Engineer: A cysteine sits in a loop at this site on CobU, a cobalamin biosynthesis protein from Eubacteriales. We start with that target and a helical minibinder.

Target: MELIIGGAYQGKLRYVRKKFNLNDEEILFCNEQNPEGKRAVCGFHLLVRQWLVDGLIPLEETRKISAEIIICDEIGNGIVPMDSFERQWREECGRCCTALAKKADTVTRIFCSLPTKIKG

Starting binder: SLEELANRIEYRVRELAEEDEEMGEEFEEEMEKIYDKYEDLGGDDEYEFLEEYFEELDKFVEELEEKLEARR

Here is the predicted structure of the unmutated complex.
């Protein structure tokens, strides 16, 4: 499994499409919620958000994902949010990403379209 | 450093996108065009082109920030 991280709008999706030669039907886009049958997940942080809204346990749902490639925005930077749900989402994303990073063969961080390999 | 500049650009883009999601999309589109321009110019001296690349990104982020401020 390949994990791709970085801030929003940093070119992660384009990097993944090119590196892994993916077509649109192989990718779960950020506005979609069912990862079944997808090779790549775009916007894993948004799946975590939806799982929290649905009353599910994100770490358990993370274990069910069989995608080869997972793209996740880093949302844990900056000032701690005042809203309790936003704090929970930030915390759960961190926990899930840590679990994914332990499982991943590679971890790559994208800054302004530039990849930096962190693991692998 | 280039890493500090990249981190500042990322932060500024996040702030822009929180105000107007379309500005995040505009940044990403333009960044990818600029990246392709400098990728084609890449050679033995990667650091020289990276400085120019980040300077161009910084300028475009400034343009977006000015555009947003003008709407207020």
């Amino acid at each position: 499994m390949e994990l791709i991280i970085g801030g929003a709008y940093q070119g992660k999706l384009r990097y993944v499409r090119k590196k892994f030669n993916l077509n649109d039907e192989e990718i779960l886009f950020c506005n979609e919620q069912n990862p079944e049958g997808k090779r790549a997940v775009c916007g894993f942080h948004l799946l975590v958000r939806q799982w929290l809204v649905d009353g599910l346990i994100p770490l358990e749902e993370t274990r069910k994902i069989s995608a080869e490639i997972i793209i996740c925005d880093e949302i844990g930077n900056g000032i701690v949010p005042m809203d309790s749900f936003e704090r929970q989402w930030r915390e759960e994303c961190g926990r899930c990403c840590t679990a994914l990073a332990k499982k991943a063969d590679t971890v790559t961080r994208i800054f302004c379209s530039l990849p930096t390999k962190i693991k692998g | 450093s280039l890493e500090e500049l990249a981190n500042r650009i990322e932060y500024r883009v996040r702030e822009l996108a929180e105000e107007d999601e379309e500005m995040g999309e505009e940044f990403e589109e333009e960044m990818e065009k600029i990246y392709d321009k400098y990728e084609d110019l890449g050679g033995d001296d990667e650091y020289e082109f990276l400085e120019e690349y980040f300077e161009e990104l910084d300028k475009f982020v400034e343009e977006l920030e000015e555009k947003l401020e003008a709407r207020r």

How do they meet?

Analyst: All structures and outcomes here are computed, and none is measured. The binder's Ile9, Met31, Tyr53, Phe54 and Leu57 surround that cysteine, Cys112. Its first helix lies against the target's Phe111 and Tyr9, its second brings acidic residues to the target's Arg14, and its third covers the target's Leu114.

Engineer: With substitutions A6V, E10K and F54W in the binder, is the complex more or less stable?

Analyst: Much less stable, by prediction. This candidate has no reliable pose, so the start remains the working design. Originally, binder Ala6 and Glu10 touch target Phe111, Glu10 hydrogen-bonds to the backbone of target Gly7, and binder Phe54 covers Cys112. Added bulk or the reversed charge could disrupt that fit.

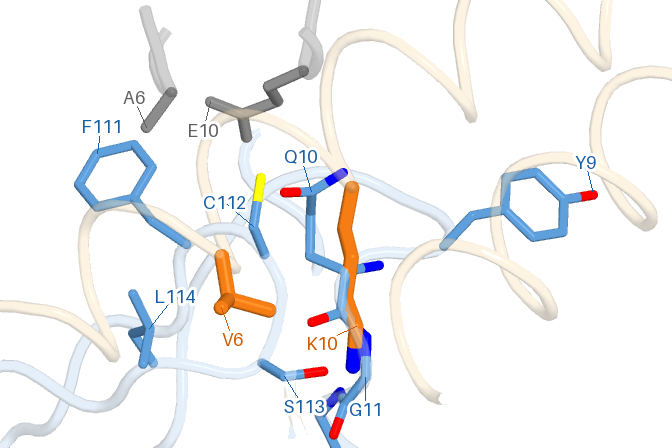
E10K and A6V overlaid on the earlier pose near target Gln10 and Phe111, with old side chains gray, new ones orange and target residues blue. Each close-up shows one of several predicted models, with close polar atoms joined by dashes; some don't hold up in repeat predictions, and the text doesn't count them.

Engineer: What would you expect from E21K, E28D and L57V?

Analyst: Expect far weaker binding, with no dependable pose. Binder Glu21 only grazes target Tyr9, but Glu28 hydrogen-bonds to the target's Gly11 backbone and Leu57 meets Cys112. The shorter aspartate and valine may fall short of those partners.

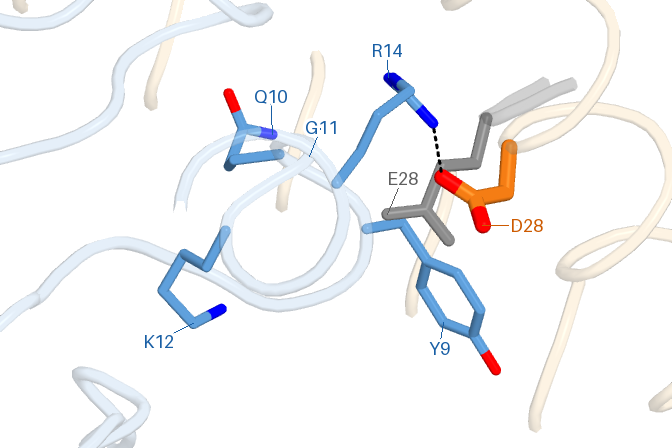
E28D beside target Tyr9, Gly11 and Arg14.

Engineer: Do A17S, E21V and E28D hurt binding?

Analyst: Yes, they are predicted to hurt. Binder Ser17 and Val21 meet target Tyr9 much as before. Asp28 keeps Tyr9 but loses Gly11, forming a salt bridge with target Arg14 while binder Asp36 loses its own. Glutamate's extra length may be needed to reach the loop backbone.

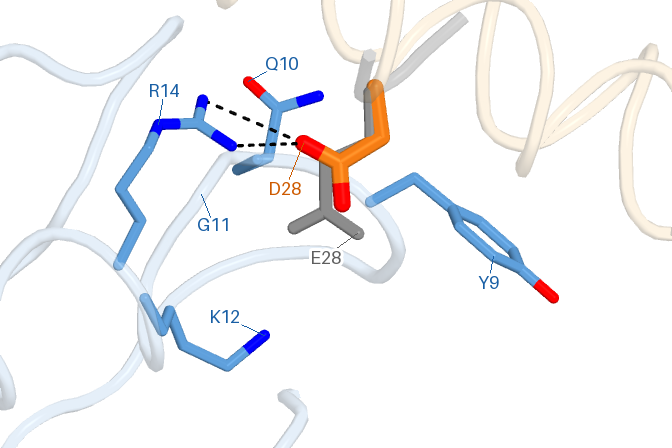
E28D with target Tyr9, Gly11 and Arg14.

Engineer: Is a candidate with E21P, E32D and L50I predicted to improve on the working design?

Analyst: No, it is roughly equal and is not carried forward. Binder Pro21 still skims target Tyr9, and Asp32 preserves glutamate's salt bridge and backbone hydrogen bond with target Arg14. Ile50 loosens contact with target Leu114, and binder Glu10 loses its Gly7 bond, apparently at little net cost.

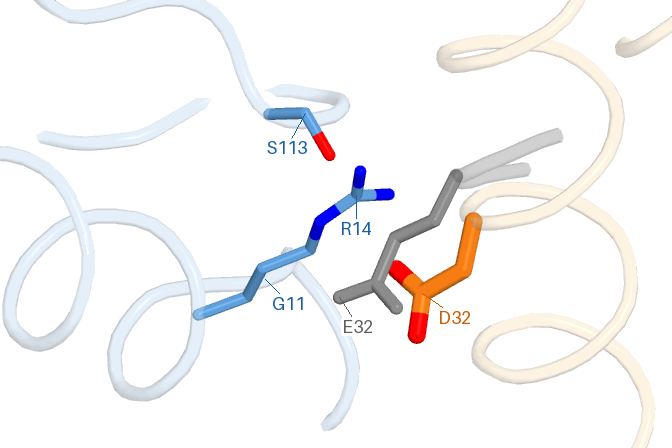
E32D near target Arg14 and Ser113.

Engineer: Would E25S, E32Q and L50E make the complex more or less stable?

Analyst: Less stable, in the prediction. Binder Gln32 hydrogen-bonds to target Arg14 and Ser113, but a neutral amide cannot keep the salt bridge. Glu50 gives up leucine's contact with target Leu114, a poor partner for a charge. Either loss could matter, while position 25 stays marginal.

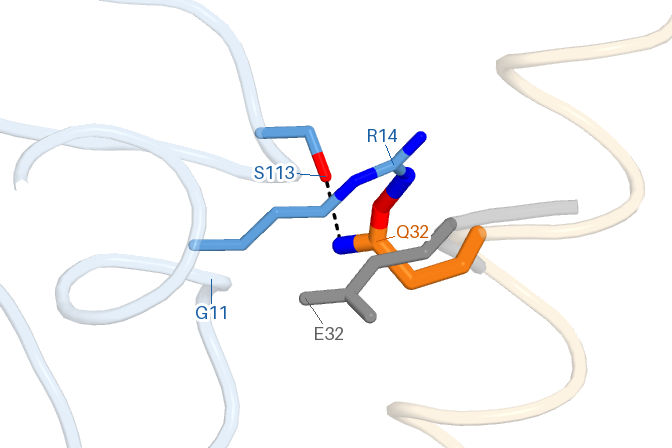
E32Q near target Arg14 and Ser113.

Engineer: What should I expect with A6W, E10D and E32W?

Analyst: Much weaker predicted binding. Binder Trp6 still touches target Phe111, but the shorter Asp10 loses Phe111 and Gly7, keeping only target Gln10. Trp32 lies against the target's Gly11, Arg14 and Ser113 without the former salt bridge or hydrogen bond, and binder Leu50 leaves Leu114. Aromatic bulk seems not to make up for these losses.

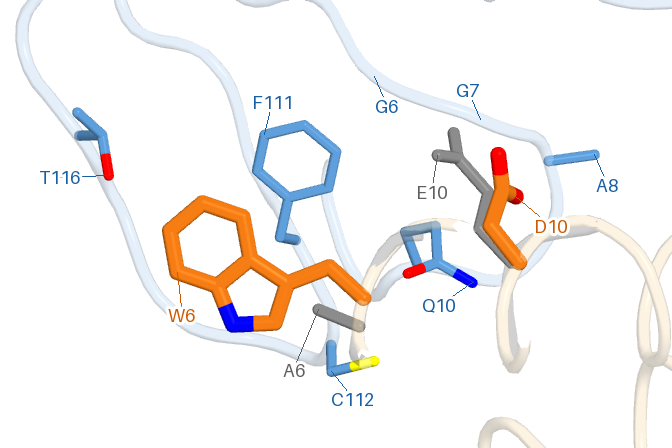
E10D and A6W near target Gly7, Gln10 and Phe111.

Engineer: Are G24L, E25I and E28H harmful to binding?

Analyst: Yes, severely so in the prediction, and no convincing pose emerges. Binder positions 24 and 25 previously just brush target Tyr9. Bulky hydrophobic groups might crowd it, and histidine may not reproduce Glu28's bond to target Gly11.

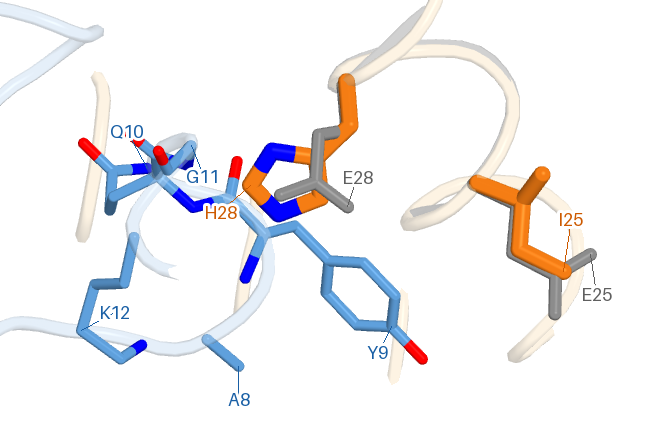
E28H and E25I overlaid on the earlier pose near target Tyr9 and Gly11.

Engineer: Do E10Q, R14N and E28V give a predicted improvement?

Analyst: No, a large step backward. The binder's new Gln10 touches only the target's Gln10, losing Gly7 and Phe111. Val28 retains target Tyr9, but its side chain cannot hydrogen-bond to Gly11. Binder position 14 merely shifts a faint contact from target Asn77 to Ala8, so the other losses look more relevant.

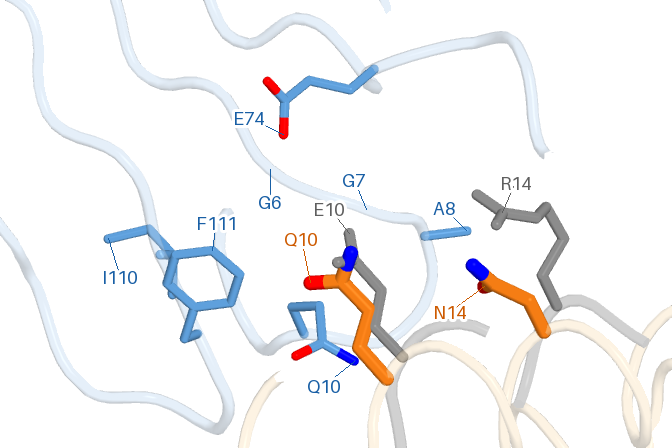
E10Q and R14N near target Gly7, Ala8, Gln10 and Phe111.

Engineer: With A6L, E32V and Y35D, does stability rise or fall?

Analyst: Predicted stability falls sharply, leaving no trustworthy pose. Valine removes the charge that pairs with target Arg14, aspartate replaces a ring resting on target Ser113 and Leu114, and leucine adds bulk beside target Phe111. Their effects cannot be separated.

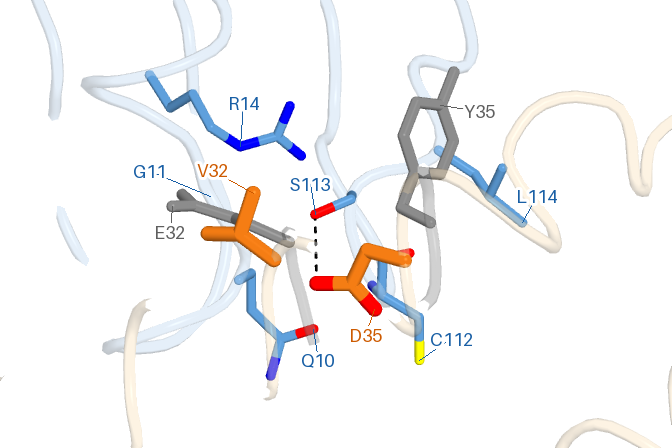
Y35D and E32V near target Arg14, Ser113 and Leu114.

Engineer: What do you expect of E10R, V13A and E21L?

Analyst: Expect much weaker binding. Binder Arg10 keeps target Gln10 and Phe111 and removes a like-charge pairing with target Glu74, but loses Gly7. Ala13 no longer reaches target Tyr9, and Leu21 hardly touches it. Any electrostatic relief appears to be outweighed.

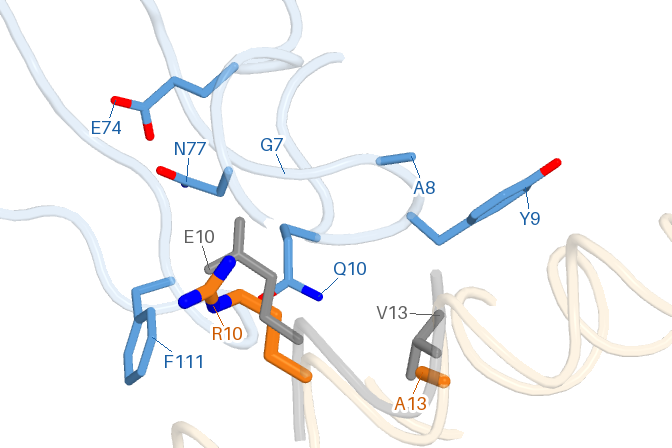
E10R and V13A near target Gly7, Tyr9, Glu74 and Phe111.

Engineer: Does binding suffer with E3L, N7M and E21P?

Analyst: No, they are predicted to help, and this becomes the working design. Binder Leu3 reaches target Phe111, where glutamate had no steady contact, and Met7 takes over asparagine's contact with that ring. Hydrophobic side chains suit phenylalanine, which plausibly explains the gain, since Pro21 stays peripheral. Binder Glu10 loses both its Gly7 bond and its proximity to target Glu74, so that bond seems dispensable.

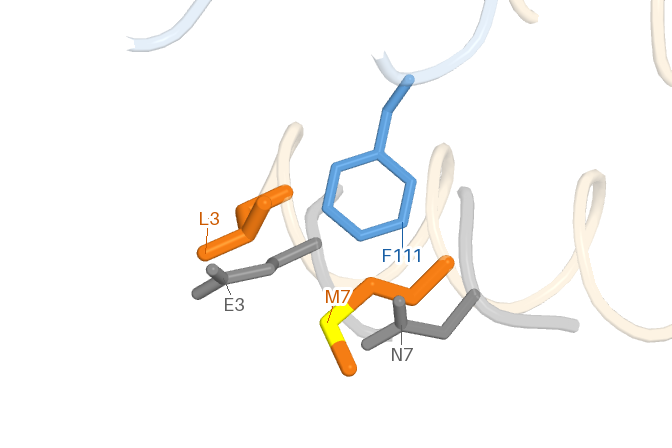
N7M and E3L beside target Phe111.

Engineer: Are P21G, F27W and L50H predicted to improve on that?

Analyst: No, a step backward. Binder Trp27 turns a glancing contact with target Tyr9 into packing and a backbone hydrogen bond, His50 keeps target Leu114, and Glu10 regains its Gly7 bond. However, Glu10 is near target Glu74 again, and binder Glu32 loses its Arg14 salt bridge. Those changes, or the flexibility of Gly21, may offset the additions.

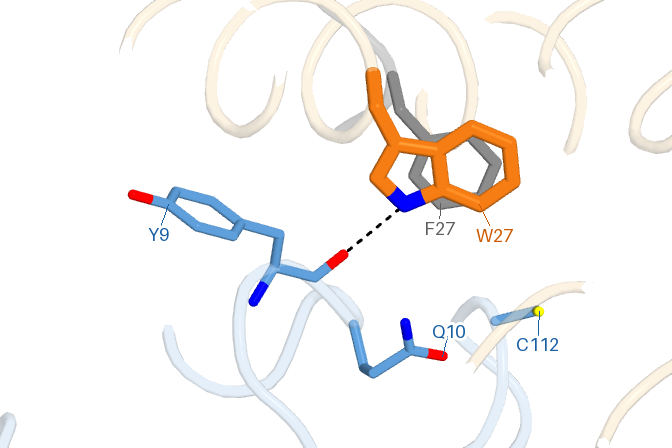
F27W near target Tyr9, Gln10 and Cys112.

Engineer: If E32D, L50I and F54L go in, is the complex more or less stable?

Analyst: More stable by prediction, making this the working design. Binder Asp32 retains the bonds to target Arg14, Leu54 keeps Cys112 and Leu114, and Ile50 only brushes Leu114. Binder Ala6 eases off Phe111, but Glu46 now pairs with target Lys18, and Tyr47 settles on target Leu114 and Pro115. E32D and L50I belonged to a neutral candidate earlier, so the smaller Leu54 may let that loop approach, though no candidate isolates it.

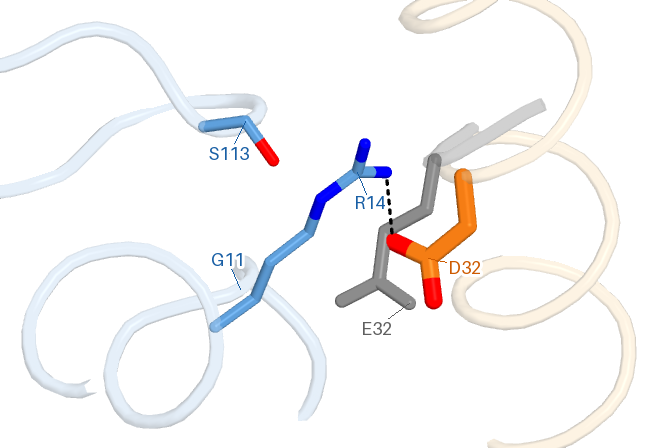
E32D with target Gly11, Arg14 and Ser113.

Engineer: What would you expect from M7L, Y47W and L57K?

Analyst: Far weaker binding is expected, and the pose becomes uncertain. All three alter hydrophobic contacts with the target: Met7 with Phe111, Tyr47 with Leu114 and Pro115, and Leu57 with Cys112. Burying lysine's charge beside the cysteine is a plausible cost.

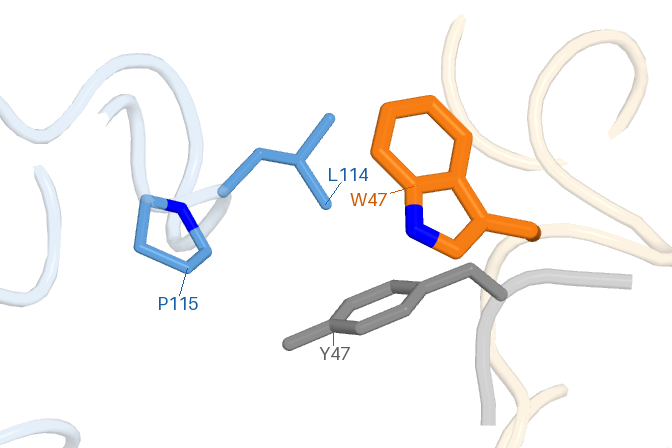
Y47W overlaid on the earlier pose near target Leu114 and Pro115.

Engineer: Do E10K, V13A and M31I impair binding?

Analyst: Yes, predicted binding drops steeply, with no credible pose. In the working design, binder Glu10 and Met31 both meet target Gln10, and they also touch Phe111 and Cys112, respectively. Val13 now barely reaches the target. Charge reversal or a branched replacement for flexible methionine could spoil this fit.

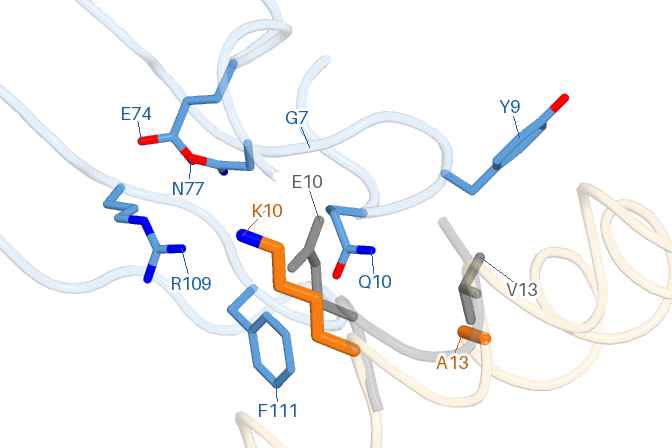
E10K and V13A near target Tyr9, Gln10 and Phe111.

Engineer: Is the candidate with A6Y, F27T and D36T a predicted improvement?

Analyst: No, it is far worse and has no settled pose. Threonine cannot keep binder Asp36's salt bridge to target Arg14. Ala6 and Phe27 touch the target only lightly, so their contacts explain little, though such size changes could disturb the binder's own packing.

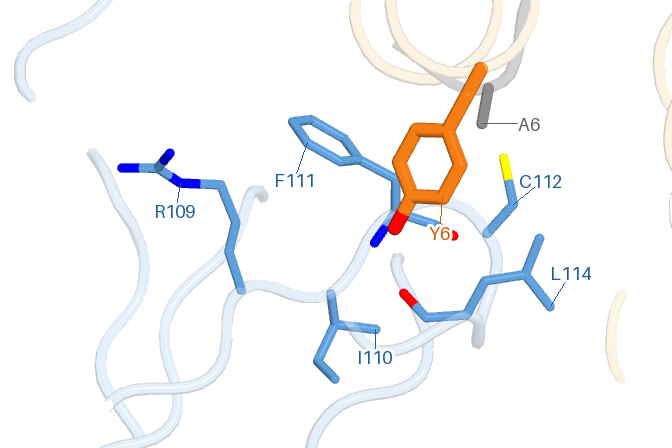
A6Y overlaid on the earlier pose near target Phe111 and Cys112.

Engineer: Which design comes out best overall?

Analyst: The one carrying E3L, N7M, E21P, E32D, L50I and F54L. It is predicted to bind better than the start, with a confidently modelled interface.

Final binder: SLLELAMRIEYRVRELAEEDPEMGEEFEEEMDKIYDKYEDLGGDDEYEFIEEYLEELDKFVEELEEKLEARR

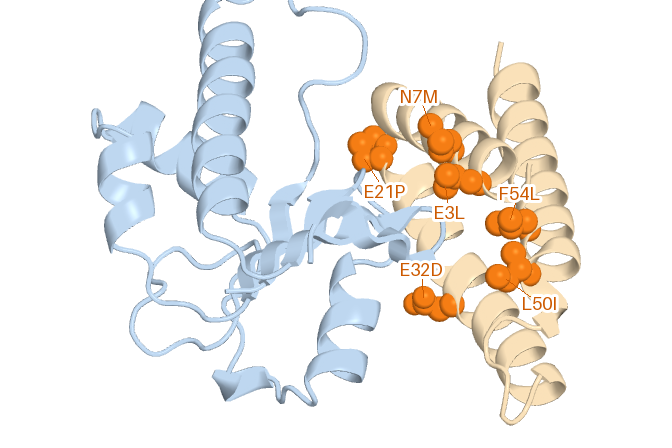
The final complex, with the target pale blue, the binder pale orange and side chains that differ from the start as orange spheres.

Engineer: What does this target want from a binder?

Analyst: The predictions favor hydrophobic cover for its strands and cysteine loop. Binder Leu3 and Met7 cover Phe111, and Tyr47 covers Leu114 and Pro115. Ile9, Met31, Tyr53, Leu54 and Leu57 surround Cys112, with Tyr53 also hydrogen-bonding to its backbone.

They also favor acidic partners for the target's basic residues: binder Asp32 and Asp36 for Arg14, and Glu39 and Glu46 for Lys18. Binder Glu28 has the reach to bond to target Gly11 while touching Tyr9, and Glu10 fits against target Gln10 and Phe111.

The predictions argue against replacing Glu10 or Glu28, neutralizing positions 32 or 36, enlarging Ala6, or putting charges at 35, 50 or 57. Because substitutions always come in groups here, each warning is an inference about a position rather than an isolated effect.